The target is the archaeal ribonuclease VapC.

Target sequence: MSRKARVALDTSVIVEYIDARGDLHRQAELVFSALLSGRLEALIPHPVLAETYYVAARLYRALGAGDPEGTASRLVSWLYRLPSVSVPEGGVELAVEAGRVKARYGVALTDCYVLAVARVYACKALFKRPEGEMAKHLDELRREYGAVFLEDYA

Starting minibinder sequence: MPKTKQEKREALARLLRELEGDESEEEIRKFVEMDEAVAAAAQNGDLPEEIREAVKRVFENDGGDEDIRELYELEKKFLGLD

Predicted structure:
């Protein structure tokens, strides 16, 4: 039996999935359909889960949810428990690789962890779109870290 | 010039192929078409009550792994993919 493909998953993709108004929601929805069906597996760095809680709570509040923090907590719990999702153990190798990414490209630390997970676990790194410092290094990030952007498939 | 429905579907298929590697083109296309059908049914209010209730268990009532698997299997059955 062949090994299932894995992808390191960024906060931006998770948030685009939960926001039906997002321009790239359809792309994010397809990724999550693949995860739910078991044909694709995701590696979610632990810092991405924390960022997801924070961003989701703000989004749910803006959408008028009755309990934004509770809803965000349930989302993070749900992600943690998906059969197709793993949260990689922290460790020296991952921390050092994330630090190397930070030093080399200057991207946000959570993005560094997504890229580091992709490198250490030999998989793609999935983002909604490149912004800020990431946009300055696209060719190298695609080549060296397997960076994939939902907006390229719009 | 706006993309056609077919061009958008092809872009989605390219996304999955990029993430999944050298999976069968036919299998990827079938999956994209299935996903479109479920999404359309949801938007039109055409999902059966049991699927709507399974969604509630997954997202509104702190559902676990069993609830997620149940939802996926119900969606497959609804589309005749089992």

All structures and effects on binding described here come from computer prediction, not from laboratory measurement.

Problem: How is binding affected when the binder takes arginine in place of Leu19 and histidine in place of Asp65?

Solution: Very negatively, the prediction suggests, so the starting design remains the best so far. Leu19 lies against the target's Leu40, Leu126 and Val148, and Asp65 against its Pro83. The mutant cannot be placed reliably, plausibly because arginine brings charge into a hydrophobic patch.

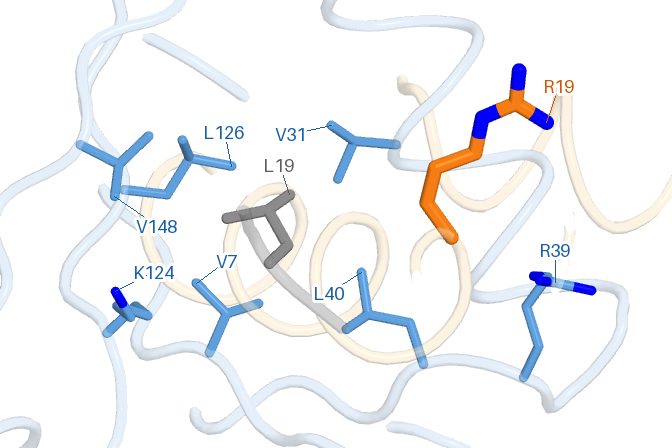
Arginine (orange) in place of Leu19 (gray), overlaid on the starting pose, with target Leu40, Leu126 and Val148 (blue). These views use one predicted model apiece and draw its polar contacts as dashes; the description keeps to bonds found in a majority of the models.

Problem: Do isoleucine in place of Leu16 and lysine in place of Glu18 make a better binder?

Solution: No, a far poorer one is predicted, with no dependable binding position. Leu16 only grazes the target, whereas Glu18 forms a salt bridge with target Lys124. Reversing that charge could turn attraction into repulsion.

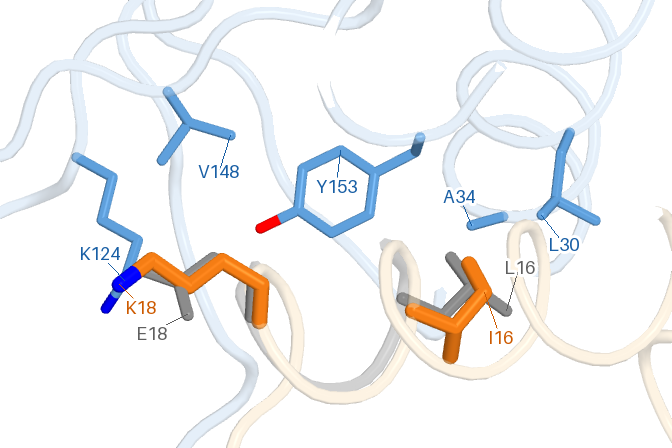
Lysine in place of Glu18 and isoleucine in place of Leu16, with target Leu30, Lys124 and Tyr153.

Problem: With glutamate in place of Phe31 and tryptophan in place of Ile68, does the binder bind more or less avidly?

Solution: Much less avidly, by prediction, and its placement becomes uncertain. Phe31 covers target Leu30, Ser33, Ala34, Ser37 and Arg39, a spread that glutamate is unlikely to match. Tryptophan may also crowd target Trp78 and Leu82, where Ile68 rests.

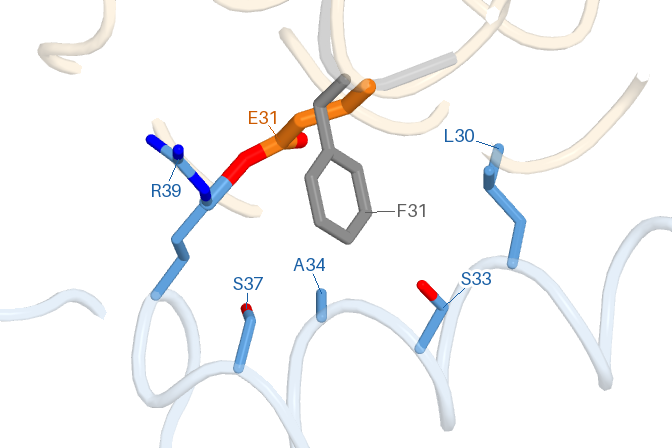
Glutamate in place of Phe31, with target Leu30, Ala34 and Arg39.

Problem: Is it worth putting lysine in place of Leu19 and aspartate in place of Glu36?

Solution: Probably not; binding is predicted to fall steeply, and no trustworthy complex emerges. Glu36 hardly reaches target Arg26, so suspicion falls on position 19, where a charge again replaces a leucine that sits among nonpolar target residues.

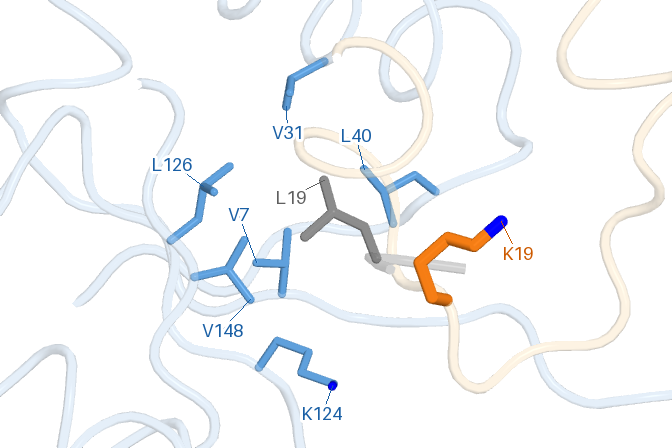
Lysine in place of Leu19, overlaid on the starting pose, with target Leu40, Leu126 and Val148.

Problem: Do phenylalanine in place of Leu15 and methionine in place of Asp65 reduce affinity?

Solution: Yes, predicted affinity drops sharply, leaving the new contacts uncertain. Leu15, on the binder's first helix, fits among target Gln27, Leu150 and Tyr153. A rigid ring may be too bulky there, although the methionine could share the blame.

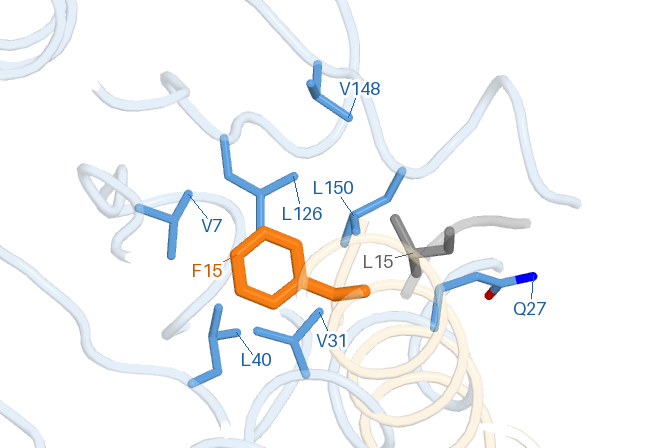
Phenylalanine in place of Leu15, overlaid on the starting pose, with target Gln27, Val148 and Leu150.

Problem: What is the impact of lysine in place of Glu20 and tyrosine in place of Asp35?

Solution: Negligible, the prediction suggests, and neither is kept. Lys20 trades a salt bridge with target Arg39 for a hydrogen bond to its backbone. Tyr35 gives up a salt bridge to target Arg26 and a hydrogen bond to Ser33, but lies along Arg26 and hydrogen-bonds to target Glu29. Gains and losses may cancel.

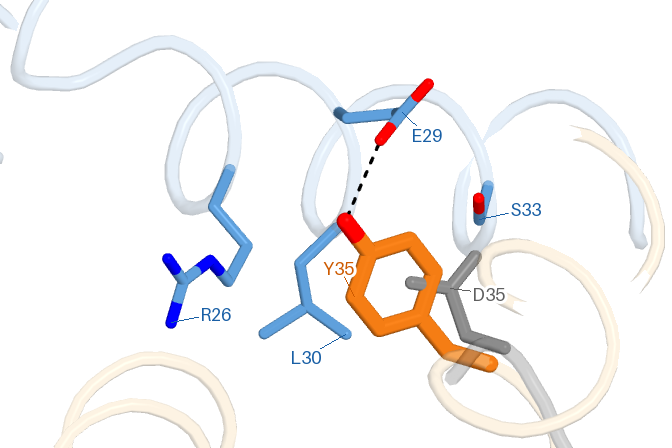
Tyrosine in place of Asp35, with target Arg26, Glu29, Leu30 and Ser33.

Problem: Does the mutant with lysine in place of Leu16 and leucine in place of Glu20 beat the best design so far?

Solution: No, it is predicted to bind far more poorly, without a settled orientation. Leucine cannot keep the salt bridge to target Arg39, and lysine brings charge near the target's nonpolar Leu30 and Ala34. The previous mutant tolerates losing that bridge, which makes Lys16 the likelier cause.

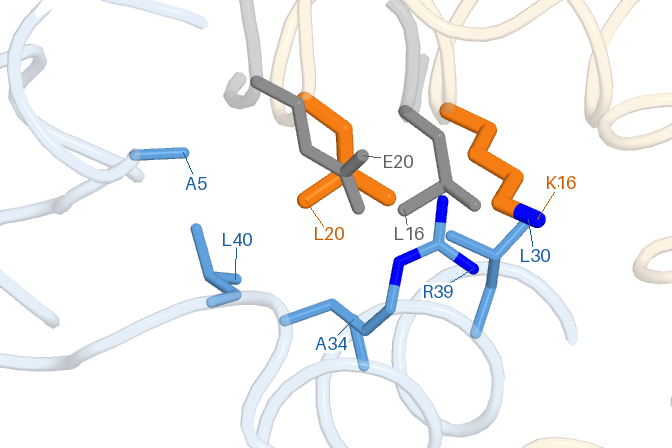
Leucine in place of Glu20 and lysine in place of Leu16, with target Leu30, Ala34 and Arg39.

Problem: With aspartate in place of Glu27 and isoleucine in place of Asp35, is binding more or less avid?

Solution: Less avid, as modelled. Position 27 merely brushes target Arg39 either way. Ile35 touches target Ser33 but cannot reproduce aspartate's hydrogen bond to it or the salt bridge to target Arg26, suggesting that this site prefers a polar group.

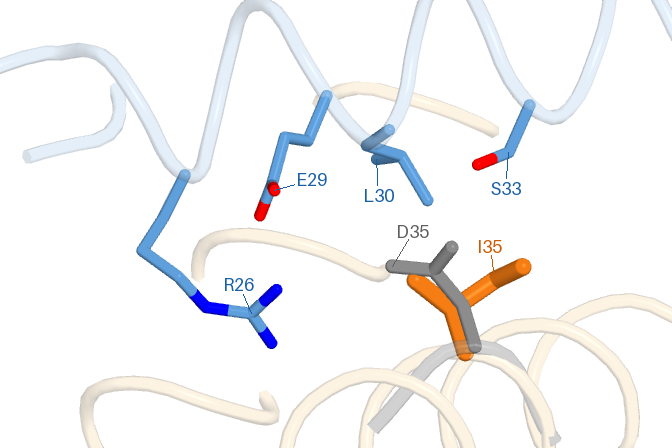
Isoleucine in place of Asp35, with target Arg26, Glu29, Leu30 and Ser33.

Problem: Are phenylalanine in place of Ala11 and asparagine in place of Tyr72 worthwhile?

Solution: Probably not; a large loss of binding is predicted, with no reliable fit. Ala11 sits against target Tyr153, where a ring may lack room, while asparagine may be too short to keep Tyr72's contact with target Ser37.

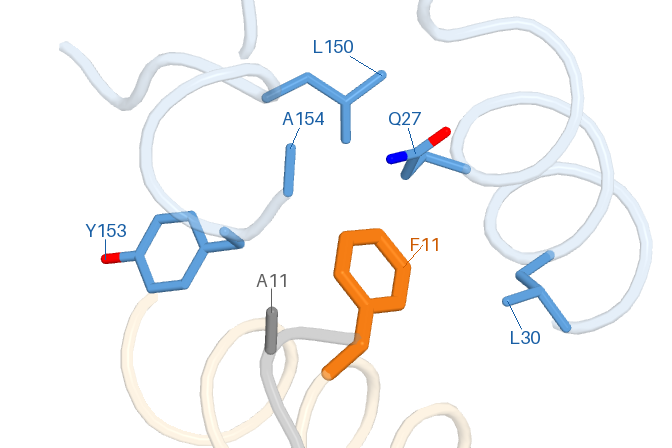
Phenylalanine in place of Ala11, with target Gln27, Leu150 and Tyr153.

Problem: Do glutamate in place of Leu15 and arginine in place of Glu27 lower affinity?

Solution: Yes, computed affinity falls greatly, and the complex is unresolved. Glu27 is peripheral, so the likelier cost is burying a carboxylate where Leu15 meets target Leu150 and Tyr153.

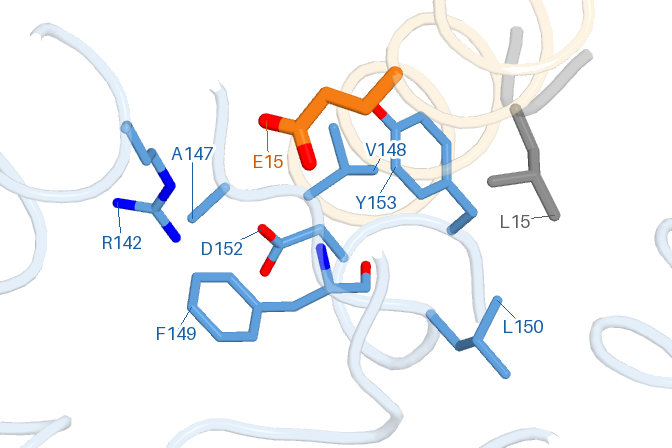
Glutamate in place of Leu15, overlaid on the starting pose, with target Val148, Leu150 and Tyr153.

Problem: How do leucine in place of Ala11 and aspartate in place of Phe31 affect binding?

Solution: Very negatively, according to the prediction, which finds no convincing arrangement. Aspartate removes the ring that spans the target helix around Ala34, and leucine adds bulk against target Tyr153. Either could be responsible.

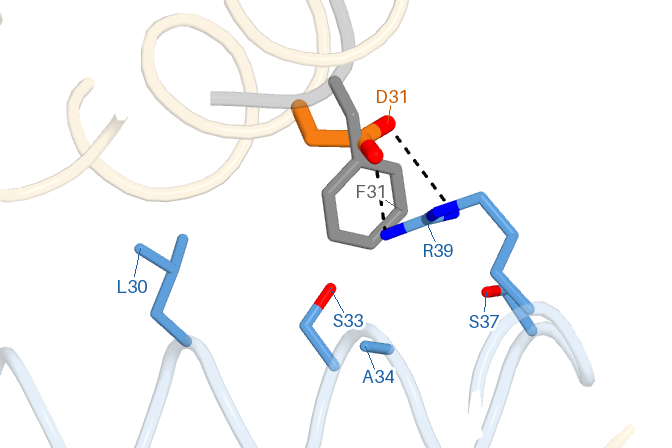
Aspartate in place of Phe31, with target Leu30, Ala34 and Arg39.

Problem: Do glutamate in place of Ala40 and phenylalanine in place of Tyr72 give a better binder?

Solution: Yes, it is predicted to bind better and becomes the best design so far. Phe72 keeps tyrosine's contact with target Ser37 and adds Leu36, which may welcome a ring without a hydroxyl. Elsewhere, binder Val58 gains a backbone hydrogen bond to target Trp78, and binder Asp62 a salt bridge to target Arg81. Position 40 has no lasting target contact before or after, but an indirect contribution is possible.

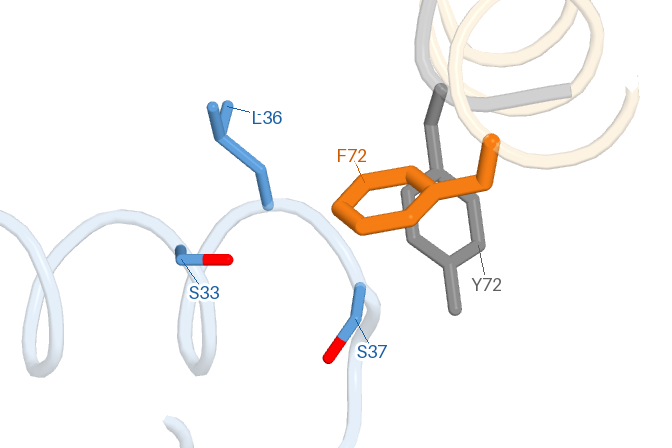
Phenylalanine in place of Tyr72, with target Ser33, Leu36 and Ser37.

Problem: With asparagine in place of Asp35 and alanine in place of Asp67, does this design bind more or less avidly?

Solution: More avidly, by prediction, and both mutations carry forward. Asn35 still touches target Leu30 and hydrogen-bonds to Ser33, without holding a negative charge beside target Glu29. Binder Glu36 takes over the salt bridge to target Arg26. Relief of repulsion is a plausible reason, though Ala67, which makes no steady contact, is not tested separately.

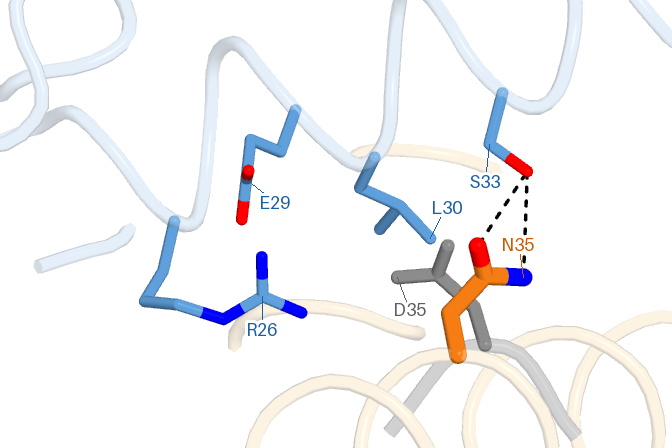
Asparagine in place of Asp35, with target Arg26, Glu29, Leu30 and Ser33.

Problem: Is it worth putting histidine in place of Glu23 and glutamate in place of Phe31?

Solution: Probably not; binding is predicted to fall below that of the best design so far. His23 makes fuller contact with target Arg39, and Glu31 forms a salt bridge with it. That apparently fails to repay the loss of phenylalanine's packing against target Leu30, Ser33, Ala34 and Ser37.

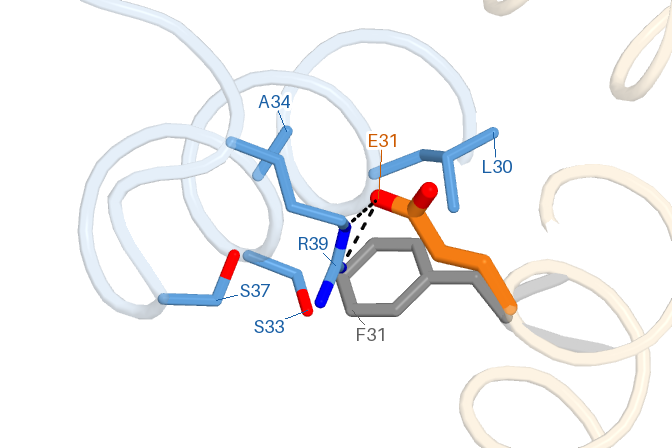
Glutamate in place of Phe31, with target Leu30, Ser33, Ala34, Ser37 and Arg39.

Problem: Do isoleucine in place of Ala11 and phenylalanine in place of Leu16 reduce affinity?

Solution: Yes, modelled affinity decreases greatly, and the binder's position is in doubt. Ala11 and Leu16 already touch target Tyr153 and Leu30, respectively, so enlarging both may stop the binder's first helix from seating.

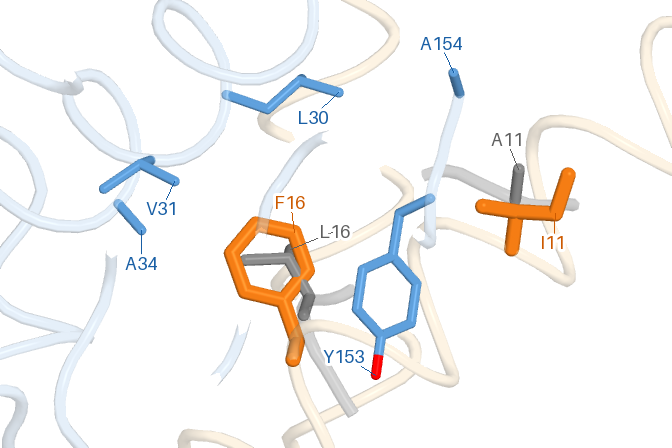
Phenylalanine in place of Leu16 and isoleucine in place of Ala11, with target Leu30, Ala34 and Tyr153.

Problem: What is the impact of serine in place of Asn35 and leucine in place of Val58?

Solution: Negative, the prediction suggests. Leu58 retains valine's contacts and adds packing against target Trp78. Serine, though polar, seems too short: it loses the hydrogen bond to target Ser33 and scarcely reaches Leu30.

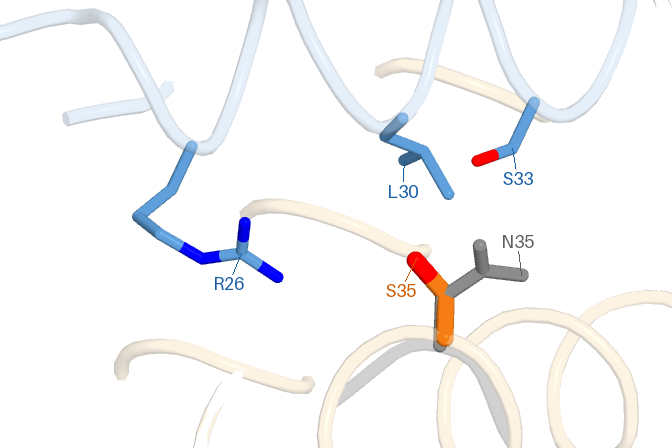
Serine in place of Asn35, with target Arg26, Leu30 and Ser33.

Problem: Does the mutant with aspartate in place of Glu60 and glutamate in place of Asp65 outdo the best design so far?

Solution: Yes, better binding is predicted, and both mutations are kept. Local contacts do not explain it: position 65 touches target Pro83 as before, and position 60 still has no stable target contact. Farther off, binder Asn35 gains hydrogen bonds to target Arg26 and Glu29, perhaps through a small shift in seating.

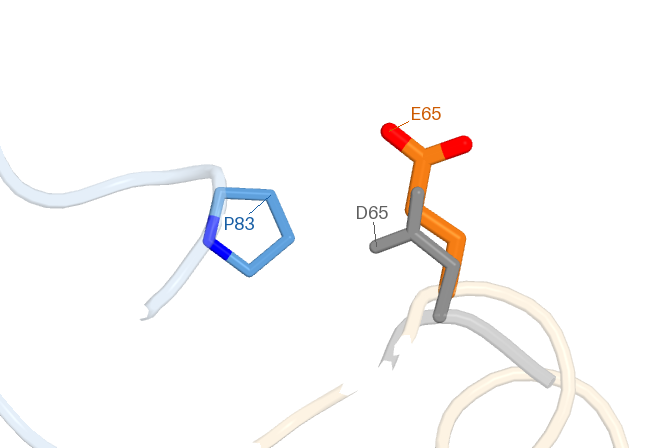
Glutamate in place of Asp65, with target Pro83.

Problem: With glutamate in place of both Gln43 and Phe59, is binding more or less avid?

Solution: Less avid, as computed. Position 43 never steadily engages the target, but Phe59 rests on target Trp78, which Glu59 only skims. Losing that aromatic pairing probably matters, and binder Asn35 also loses its two new hydrogen bonds.

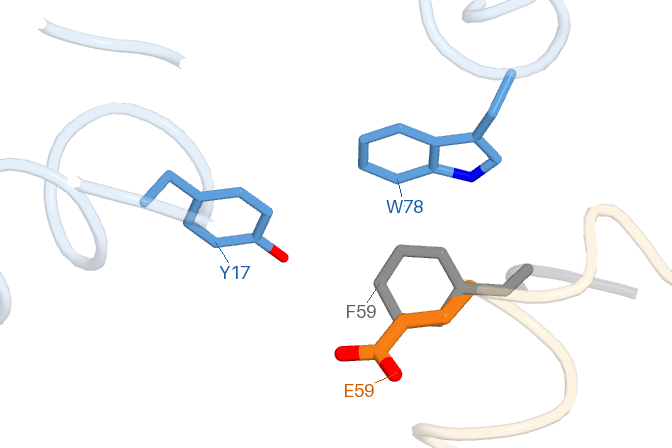
Glutamate in place of Phe59, with target Tyr17 and Trp78.

Problem: Are tryptophan in place of Glu36 and methionine in place of Ile68 worthwhile?

Solution: Probably not; binding is predicted to fall sharply. Trp36 forfeits the salt bridge to target Arg26 and makes little contact in return. Met68 keeps isoleucine's contacts with target Leu36 and Pro83, yet binder Val32, Phe59 and Asp62 lose their packing against target Leu30, Trp78 and Arg81, respectively. Either mutation could cause this wider loosening.

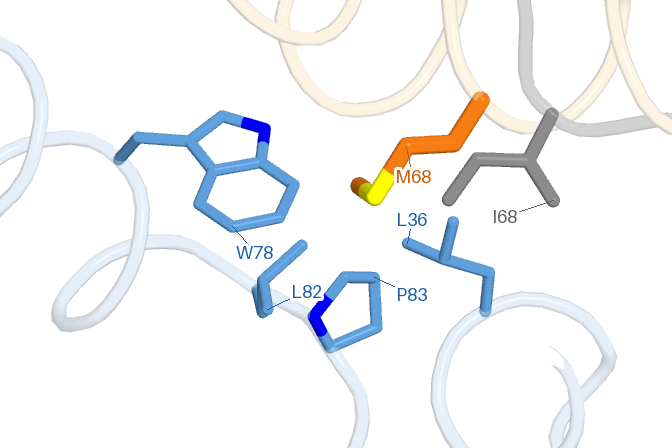
Methionine in place of Ile68, with target Leu36, Trp78, Leu82 and Pro83.

The best design overall carries Asn35, Glu40, Asp60, Glu65, Ala67 and Phe72. It has a confidently modelled interface and is predicted to bind far better than the starting design.

Final sequence: MPKTKQEKREALARLLRELEGDESEEEIRKFVEMNEAVAEAAQNGDLPEEIREAVKRVFDNDGGEEAIRELFELEKKFLGLD

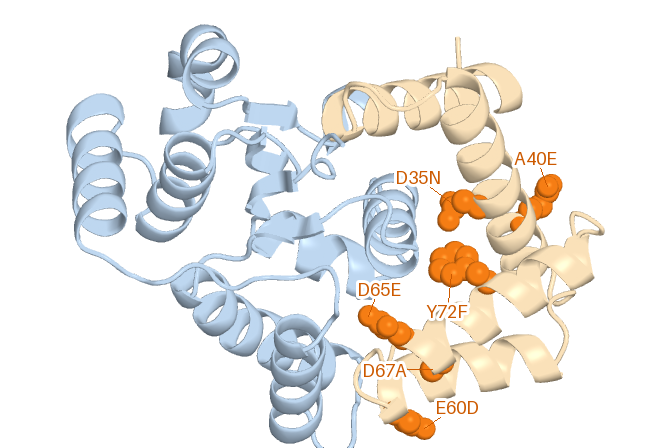
The final complex, with the target pale blue, the binder pale orange and side chains that differ from the start as orange spheres.

The predictions favor a binder whose first helix lays Leu15 against target Leu150 and Tyr153, and Leu19 against target Leu40, Leu126 and Val148. They also favor aromatic rings farther along: Phe31 across the target surface from Leu30 to Arg39, Phe59 on target Trp78, and Phe72 on target Leu36 and Ser37. Around this packing, they favor Glu18 and Glu36 opposite the target's Lys124 and Arg26, and at position 35 a neutral, polar side chain of asparagine's size that can hydrogen-bond to target Arg26, Glu29 and Ser33.

They disfavor charge at binder positions 15, 19, 31 and 59, a positive residue at 18, and added bulk at 11, 15 or 16. Because every mutant carries two mutations, each single-position preference remains an inference.